Substitutions in a minibinder against a Klebsiella transposase

Target, a transposase from Klebsiella: MKHNDFKRLVMQEMANGAVRFKVVCIDKEISLCWTNAQGFLCNSILYTVKRSRMSQCERRRLQMYRLWLKNEIP

Starting binder: SKREKRRVRRILNNFQIPANDNPRVEKVLFKVMVVASKHKGSSARTATRKIKKQLRKTKRARRKETDPEAKEAIQRIIELVEGLIGALKKELQ

Predicted complex (target, then binder):
């Protein structure tokens, strides 16, 4: 998922009442997670880690998603 | 087949997991949610196999959990995942 598409998704879901946005790494899947207005968990897969360990590039990408959320979501 | 994959996608899209603020439970919820999302394009056989693997991990997490409320919440997640597997297995028949 491109960074601008990520931002657009977060803003769209916030406008729909979503809360508790988080970027998690589960089994090599980097996923944006949130709770919708109905109280259910939702996610969108952002990217998949290619090897058994996260590369420096992949770590910086994860940090970038998390930093944007921290700075832009109250 | 395309029809099978379409029905699997529908089953996984309809799978709903209530949020839970308890950090011990939330970790389990995220793992279940991610595996379900990852396999929305999979065959029924593959989705069933991978989600059964996650069920075993979730049962292990329940056994290790010492807090009664967290343990009960994980049990409810197990029941949801068992229902999901049941729905997917109907596509294998």
């Amino acid at each position: 998922m491109k960074h601008n598409d990520f931002k657009r998704l977060v803003m769209q879901e916030m406008a729909n009442g979503a809360v508790r946005f988080k970027v998690v790494c589960i089994d090599k899947e980097i996923s944006l997670c949130w709770t919708n207005a109905q109280g259910f968990l939702c996610n969108s897969i952002l990217y998949t880690v290619k090897r058994s360990r996260m590369s420096q590039c992949e770590r910086r990408r994860l940090q970038m998603y998390r930093l944007w959320l921290k700075n832009e979501i109250p | 087949s395309k029809r099978e994959k379409r029905r699997v996608r529908r089953i996984l899209n309809n799978f709903q997991i209530p949020a839970n603020d308890n950090p011990r439970v939330e970790k389990v919820l995220f793992k279940v949610m991610v595996v379900a999302s990852k396999h929305k394009g999979s065959s029924a056989r593959t989705a069933t196999r991978k989600i059964k693997k996650q069920l075993r991990k979730t049962k292990r997490a329940r056994r290790k959990e010492t807090d009664p409320e967290a343990k009960e919440a994980i049990q409810r997640i197990i029941e949801l995942v068992e229902g999901l597997i049941g729905a997917l297995k109907k596509e294998l028949q």

None of these binders has been made or assayed, so every structure and binding effect below is a prediction.

1. What does Asn20→Ser's position contribute when it instead carries Glu, in the variant Asn20→Glu/Ser37→His? In the starting binder, loop residue Asn20 grazes target Arg20, and Ser37 in helix 2 hydrogen-bonds to target Asn43. Result: The variant is predicted to bind more weakly than the parent sequence, the best design so far, which is kept. Glu20 still only brushes Arg20, while His37 rests against Asn43 and Ile45 without the hydrogen bond. Losing that bond may be the cost, though neither substitution is tried alone.

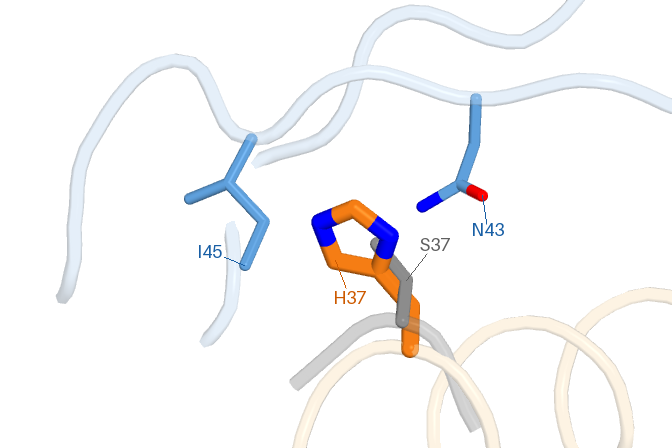
Ser37→His beside target Asn43 and Ile45, with the old side chain gray, the new one orange and target residues blue. Only one of the repeated predictions is pictured each time, with dashes for its possible hydrogen bonds; some don't hold up in repeat predictions, and the text doesn't count them.

2. Binder Gln16 lies against target Phe40, Glu26 forms salt bridges with target Arg20 and Lys22, and Val34 touches target Ile26 and Glu29. How does Gln16→Val/Glu26→Asp/Val34→Ile fare? Result: Predicted binding is much weaker, and the parent stays. No reliable binding arrangement emerges, so the new contacts are unknown. The shorter Asp might fall short of its partners, but any of the substitutions could be responsible.

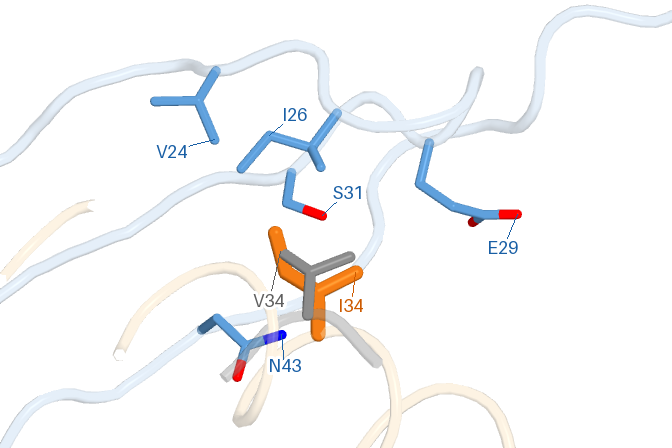
Val34→Ile with target Val24, Ile26, Glu29, Ser31 and Asn43.

3. What follows from Ala19→Val/Lys57→His? Binder loop residue Ala19 sits against target Thr35 and Leu41 and makes a backbone hydrogen bond with Gly39, while Lys57 in helix 3 has no lasting target contact. Result: This variant is predicted to bind far more weakly and is dropped. Val19 keeps the hydrogen bond and touches Thr35 and Gly39, but both it and binder Leu29 lose Leu41. A branched side chain may fit poorly here, although an indirect effect of His57 cannot be excluded.

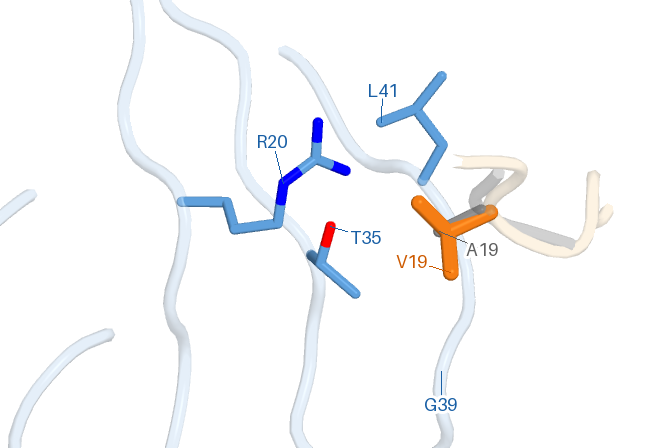
Ala19→Val with target Arg20, Thr35, Gly39 and Leu41.

4. In the binder's helix 2, Leu29 touches target Leu41, and Lys38 lies along target Glu29 and forms a salt bridge with it. What is the effect of Leu29→Phe/Lys38→Phe? Result: The pair is predicted to bind much more weakly, and the parent is retained. The binder's placement is too uncertain to read contacts from. Phe38 cannot form a salt bridge, and Phe29 may be too bulky, but their effects cannot be separated.

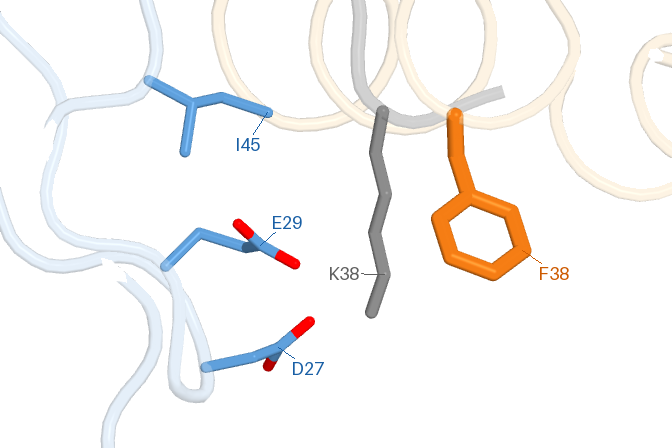
Lys38→Phe near target Asp27, Glu29 and Ile45.

5. How does Glu26→Leu on its own affect binding? The glutamate, in helix 2, pairs with the positive charges of target Arg20 and Lys22. Result: Weaker binding is predicted, so Glu26 stays. Leu26 reaches target Leu41, but both salt bridges go, and binder Phe30 loses touch with Lys22. The nonpolar contact that leucine gains seems too modest to repay those losses.

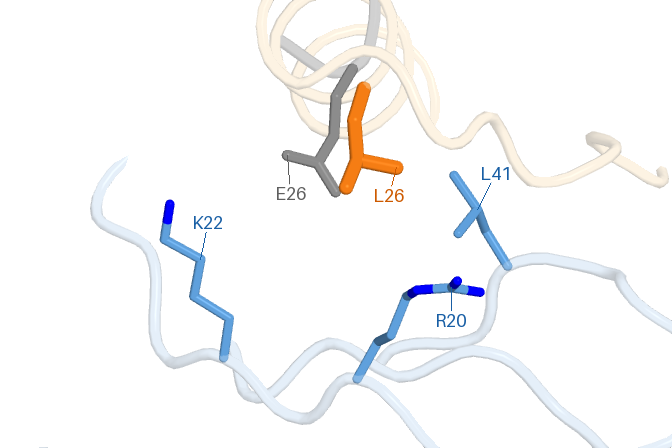
Glu26→Leu with target Arg20, Lys22 and Leu41.

6. Binder Gln16 rests on target Phe40, and its loop neighbour Ile17 both touches target Leu41 and hydrogen-bonds to it, backbone to backbone. What does Gln16→Met/Ile17→Trp do? Result: The variant is predicted to bind more weakly and is set aside. Met16 and Trp17 make the same contacts as the residues they replace, which leaves the decline unexplained.

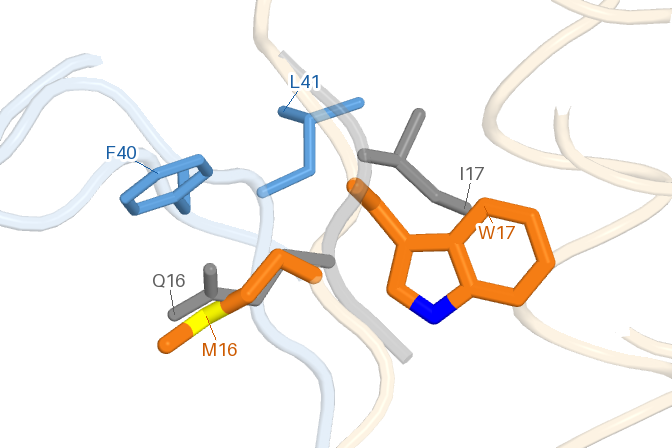
Gln16→Met/Ile17→Trp beside target Phe40 and Leu41.

7. Binder Leu29 makes a nonpolar contact with target Leu41. What happens with Leu29→Gln? Result: Tighter binding is predicted, and this variant becomes the parent sequence. Gln29 still touches Leu41. Binder Ser37 gains contact with target Ile45, while binder Met33 loses Cys33, Cys42 and Asn43. Helix 2 may settle a little differently on the target's strands, but these shifts give no clear reason for the gain.

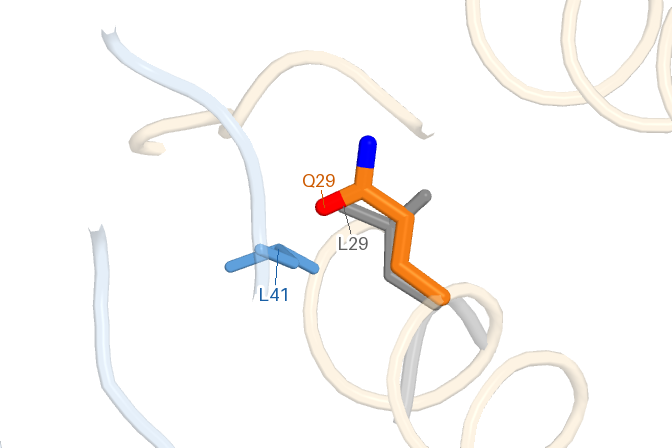
Leu29→Gln next to target Leu41.

8. What comes of Gln29→Tyr/Lys31→Phe? In the new parent, Gln29 meets target Leu41 and Lys31 leans on target Ile26. Result: The variant is predicted to bind far more weakly, with no dependable model of the complex, and is discarded. As in variant 4, an aromatic ring at binder position 29 accompanies a large loss. That suggests limited room, although a second substitution clouds both cases.

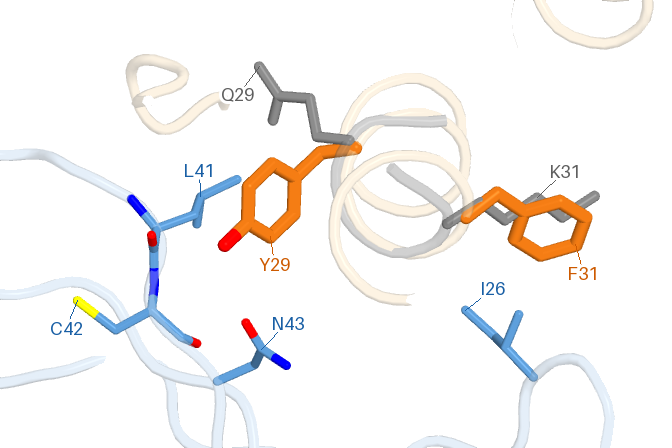
Gln29→Tyr/Lys31→Phe with target Ile26, Leu41, Cys42 and Asn43.

9. Binder Phe30 in helix 2 covers target Lys22, Val24, Cys33 and Leu41, whereas Lys50 in helix 3 has no steady partner on the target. How does Phe30→Ile/Lys50→Glu compare? Result: It is predicted to bind more tightly, and both substitutions are carried forward. Ile30 keeps Val24, Cys33 and Leu41 and trades Lys22 for Ile26, while Glu50 stays out of contact. Isoleucine may fit this nonpolar patch better than the ring does, but the charge reversal at position 50 could also contribute.

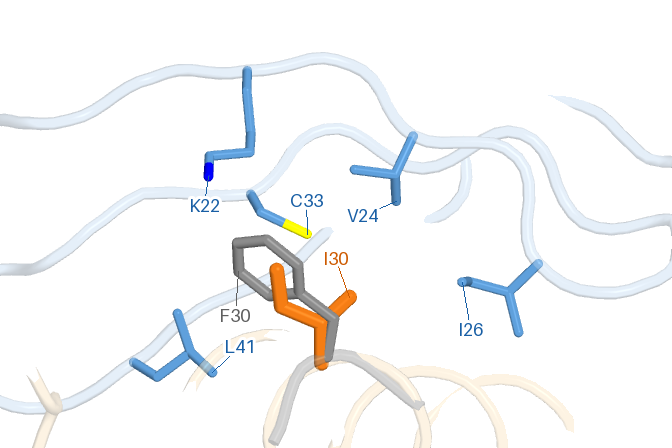
Phe30→Ile with target Lys22, Val24, Ile26, Cys33 and Leu41.

10. What is the effect of Lys38→Arg, given that the lysine lies against target Glu29 and forms a salt bridge with it? Result: The variant is predicted to bind more weakly, so Lys38 remains. Arg38 keeps both interactions and adds a salt bridge to target Asp27. The contacts do not account for the loss, and they show that an extra charge pair need not improve a design.

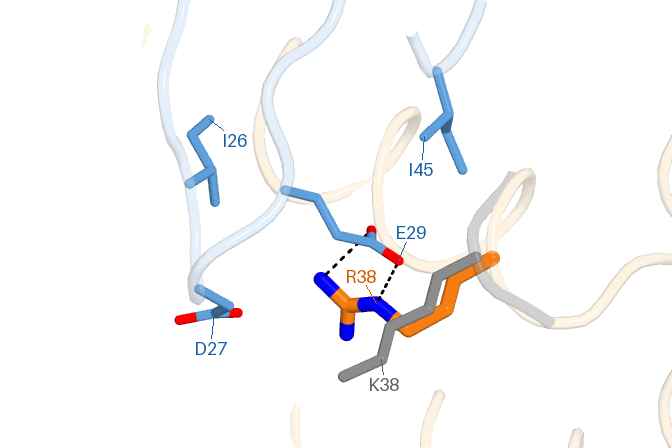
Lys38→Arg with target Ile26, Asp27, Glu29 and Ile45.

11. Binder Ile30 touches target Val24, Ile26, Cys33 and Leu41, and Lys90 in helix 4 makes no consistent target contact. Where does Ile30→Glu/Lys90→Arg leave binding? Result: Predicted binding is about unchanged, and the parent is kept. Glu30 gives up the nonpolar contacts and forms a salt bridge with target Lys22, while Arg90 remains out of contact. The new charge pair may roughly offset the lost packing.

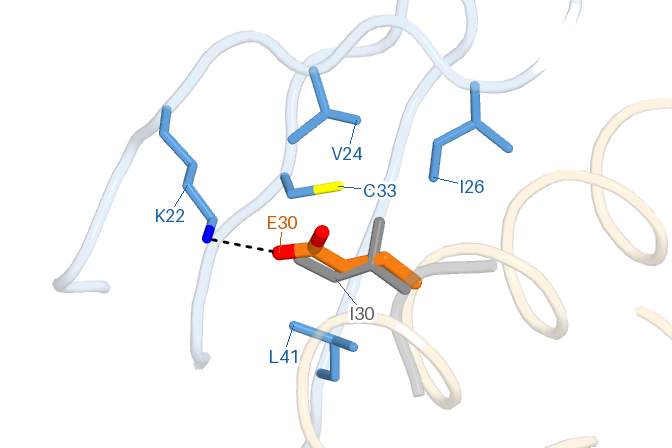
Ile30→Glu with target Lys22, Val24, Ile26, Cys33 and Leu41.

12. In the current parent, Asn20 skims target Arg20, Glu26 has a salt bridge with Lys22 alone, and Gln29 only just reaches Leu41. What does Asn20→Ser/Glu26→Trp/Gln29→Val bring? Result: This variant is predicted to bind more tightly and becomes the parent. Trp26 spreads over target Val24, Cys33 and Leu41, Val29 meets Leu41, and Ser20 has no steady contact. Binder Ala19 regains Leu41 as Met33 loses its hold there. Tryptophan may bury enough surface to repay a lost salt bridge where leucine did not, though the three substitutions share the credit.

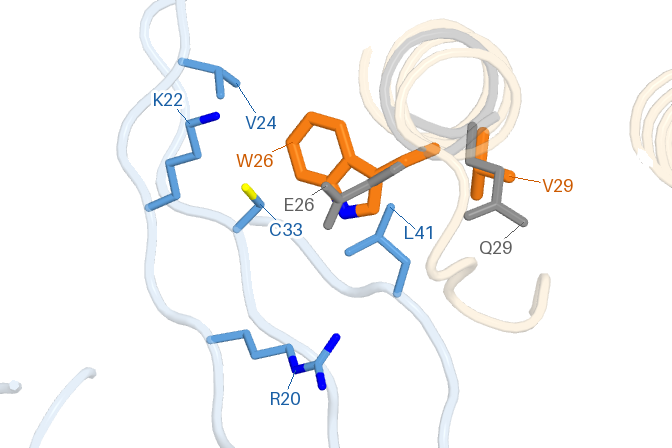
Glu26→Trp/Gln29→Val with target Arg20, Lys22, Val24, Cys33 and Leu41.

13. How does the binder's loop respond to Gln16→Met/Ala19→Lys? Gln16 touches target Phe40, and Ala19 nestles against Thr35 and Leu41 while bonding to the Gly39 backbone. Result: Much weaker binding is predicted, no trustworthy arrangement is found, and the parent stands. A long, charged side chain may not fit at position 19, in line with the Val19 variant, but Met16 could share the blame.

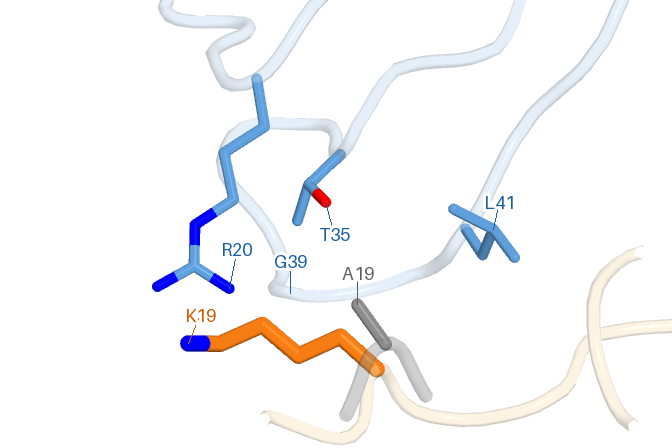
Ala19→Lys with target Arg20, Thr35, Gly39 and Leu41.

14. Binder Ile17 now contacts the target only through its backbone hydrogen bond with Leu41. What does Ile17→Trp do alone? Result: It is predicted to bind far more weakly and is not kept. Trp17 retains the bond and touches Leu41, while binder Ile30 gains target Ile26 and Met33 gains Leu41 and Cys42. However, binder Pro18 loses Phe40, Ala19 loses Leu41 and Trp26 loses Val24. The large ring probably pushes its neighbours out of position.

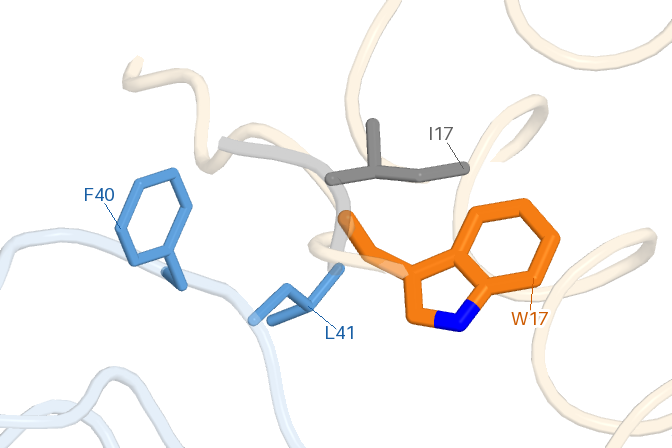
Ile17→Trp beside target Phe40 and Leu41.

15. What follows from Met33→Ser, at a helix 2 residue that only lightly brushes target Leu41 and Asn43? Result: The variant is predicted to bind much more weakly, so Met33 stays. Ser33 forms hydrogen bonds with Asn43, and binder Ile30 gains Val24 and Ile26, but Trp26 loses Cys33 and Leu41, and Ser37 loses Ile45. Methionine's bulk may support the surrounding interface despite its slight direct contact.

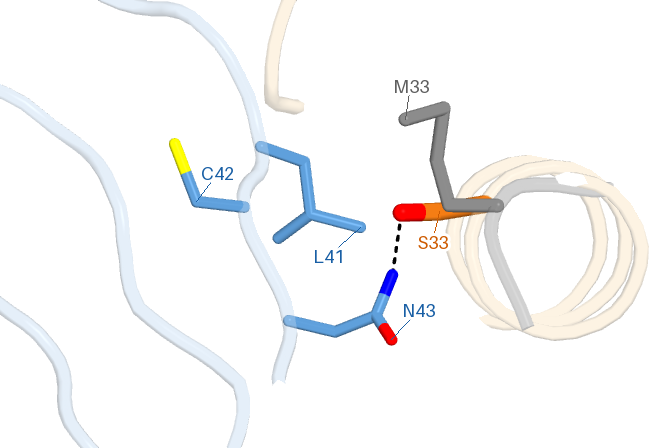
Met33→Ser with target Leu41, Cys42 and Asn43.

16. How does Ile17→Ser fare, where the parent's isoleucine offers the target just a backbone hydrogen bond to Leu41? Result: Binding is predicted to be weaker, and Ile17 is retained. Ser17 makes the same bond, so target contacts offer no explanation. Since tryptophan also does worse, a medium-sized nonpolar side chain may be what holds this loop in shape.

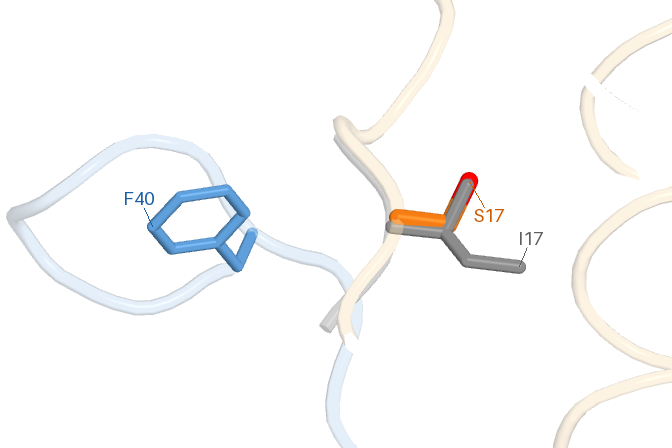
Ile17→Ser near target Phe40.

17. Binder Asp21 forms a salt bridge with target Arg20, Val34 touches Ile26 and Glu29, and Ser37 hydrogen-bonds to Asn43 and meets Ile45. What is the effect of Asp21→Gln/Val34→Pro/Ser37→Ile? Result: The variant is predicted to bind far more weakly and is dropped, its placement on the target unresolved. Gln lacks the charge, Pro tends to disrupt helices and Ile lacks the hydroxyl, so each is a plausible cause.

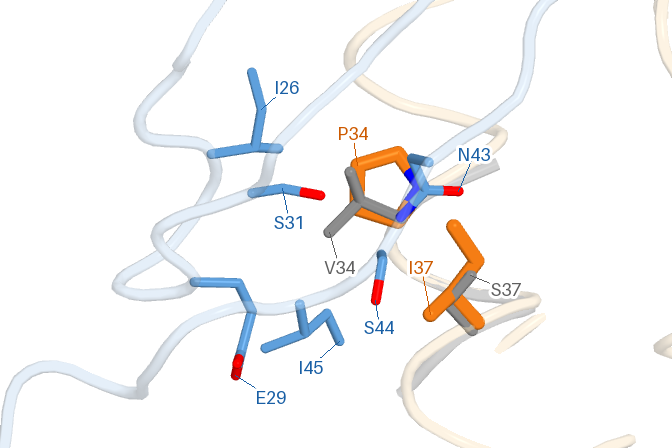
Val34→Pro/Ser37→Ile, laid onto the parent's pose, with target Ile26, Glu29, Ser31, Asn43, Ser44 and Ile45.

The best design overall is variant 12, which differs from the start by Asn20→Ser/Glu26→Trp/Leu29→Val/Phe30→Ile/Lys50→Glu. It is predicted to bind far more tightly than the starting binder, and its interface is modelled with confidence.

Final binder: SKREKRRVRRILNNFQIPASDNPRVWKVVIKVMVVASKHKGSSARTATREIKKQLRKTKRARRKETDPEAKEAIQRIIELVEGLIGALKKELQ

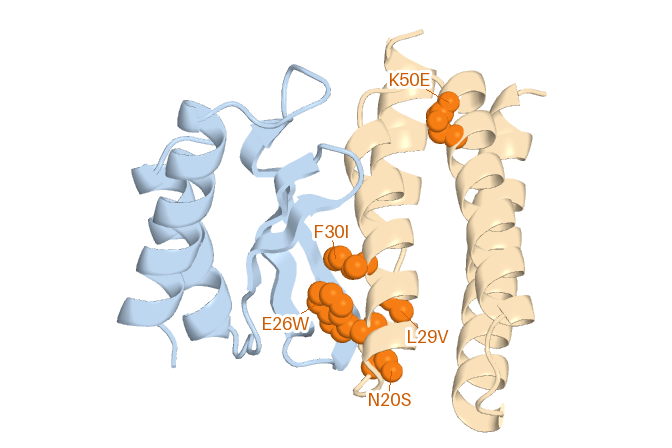
The final complex, with the target pale blue, the binder pale orange and side chains that differ from the start as orange spheres.

The predictions favor a binder that covers the nonpolar patch formed by target Val24, Cys33 and Leu41. In helix 2, that means a broad aromatic residue at position 26 with compact side chains at 29 and 30, although these arrive through combined substitutions and Glu30 appears tolerated. Met33 is worth keeping despite its light contact. In the loop, Ile17 and a small Ala19 make backbone hydrogen bonds to target Leu41 and Gly39, while Gln16 and Pro18 rest on Phe40.

Around this patch, the favored design pairs binder Asp21 with target Arg20, Lys38 with Glu29 and Ser37 with Asn43, and sets Lys31 and Val34 against Ile26. Tried alone, Trp or Ser at 17, Leu at 26, Ser at 33 and Arg at 38 are all predicted to weaken binding. Larger residues at 19, aromatic rings at 29, bulky replacements for Ser37 and proline within helix 2 also look best avoided, though that evidence comes only from variants with several substitutions.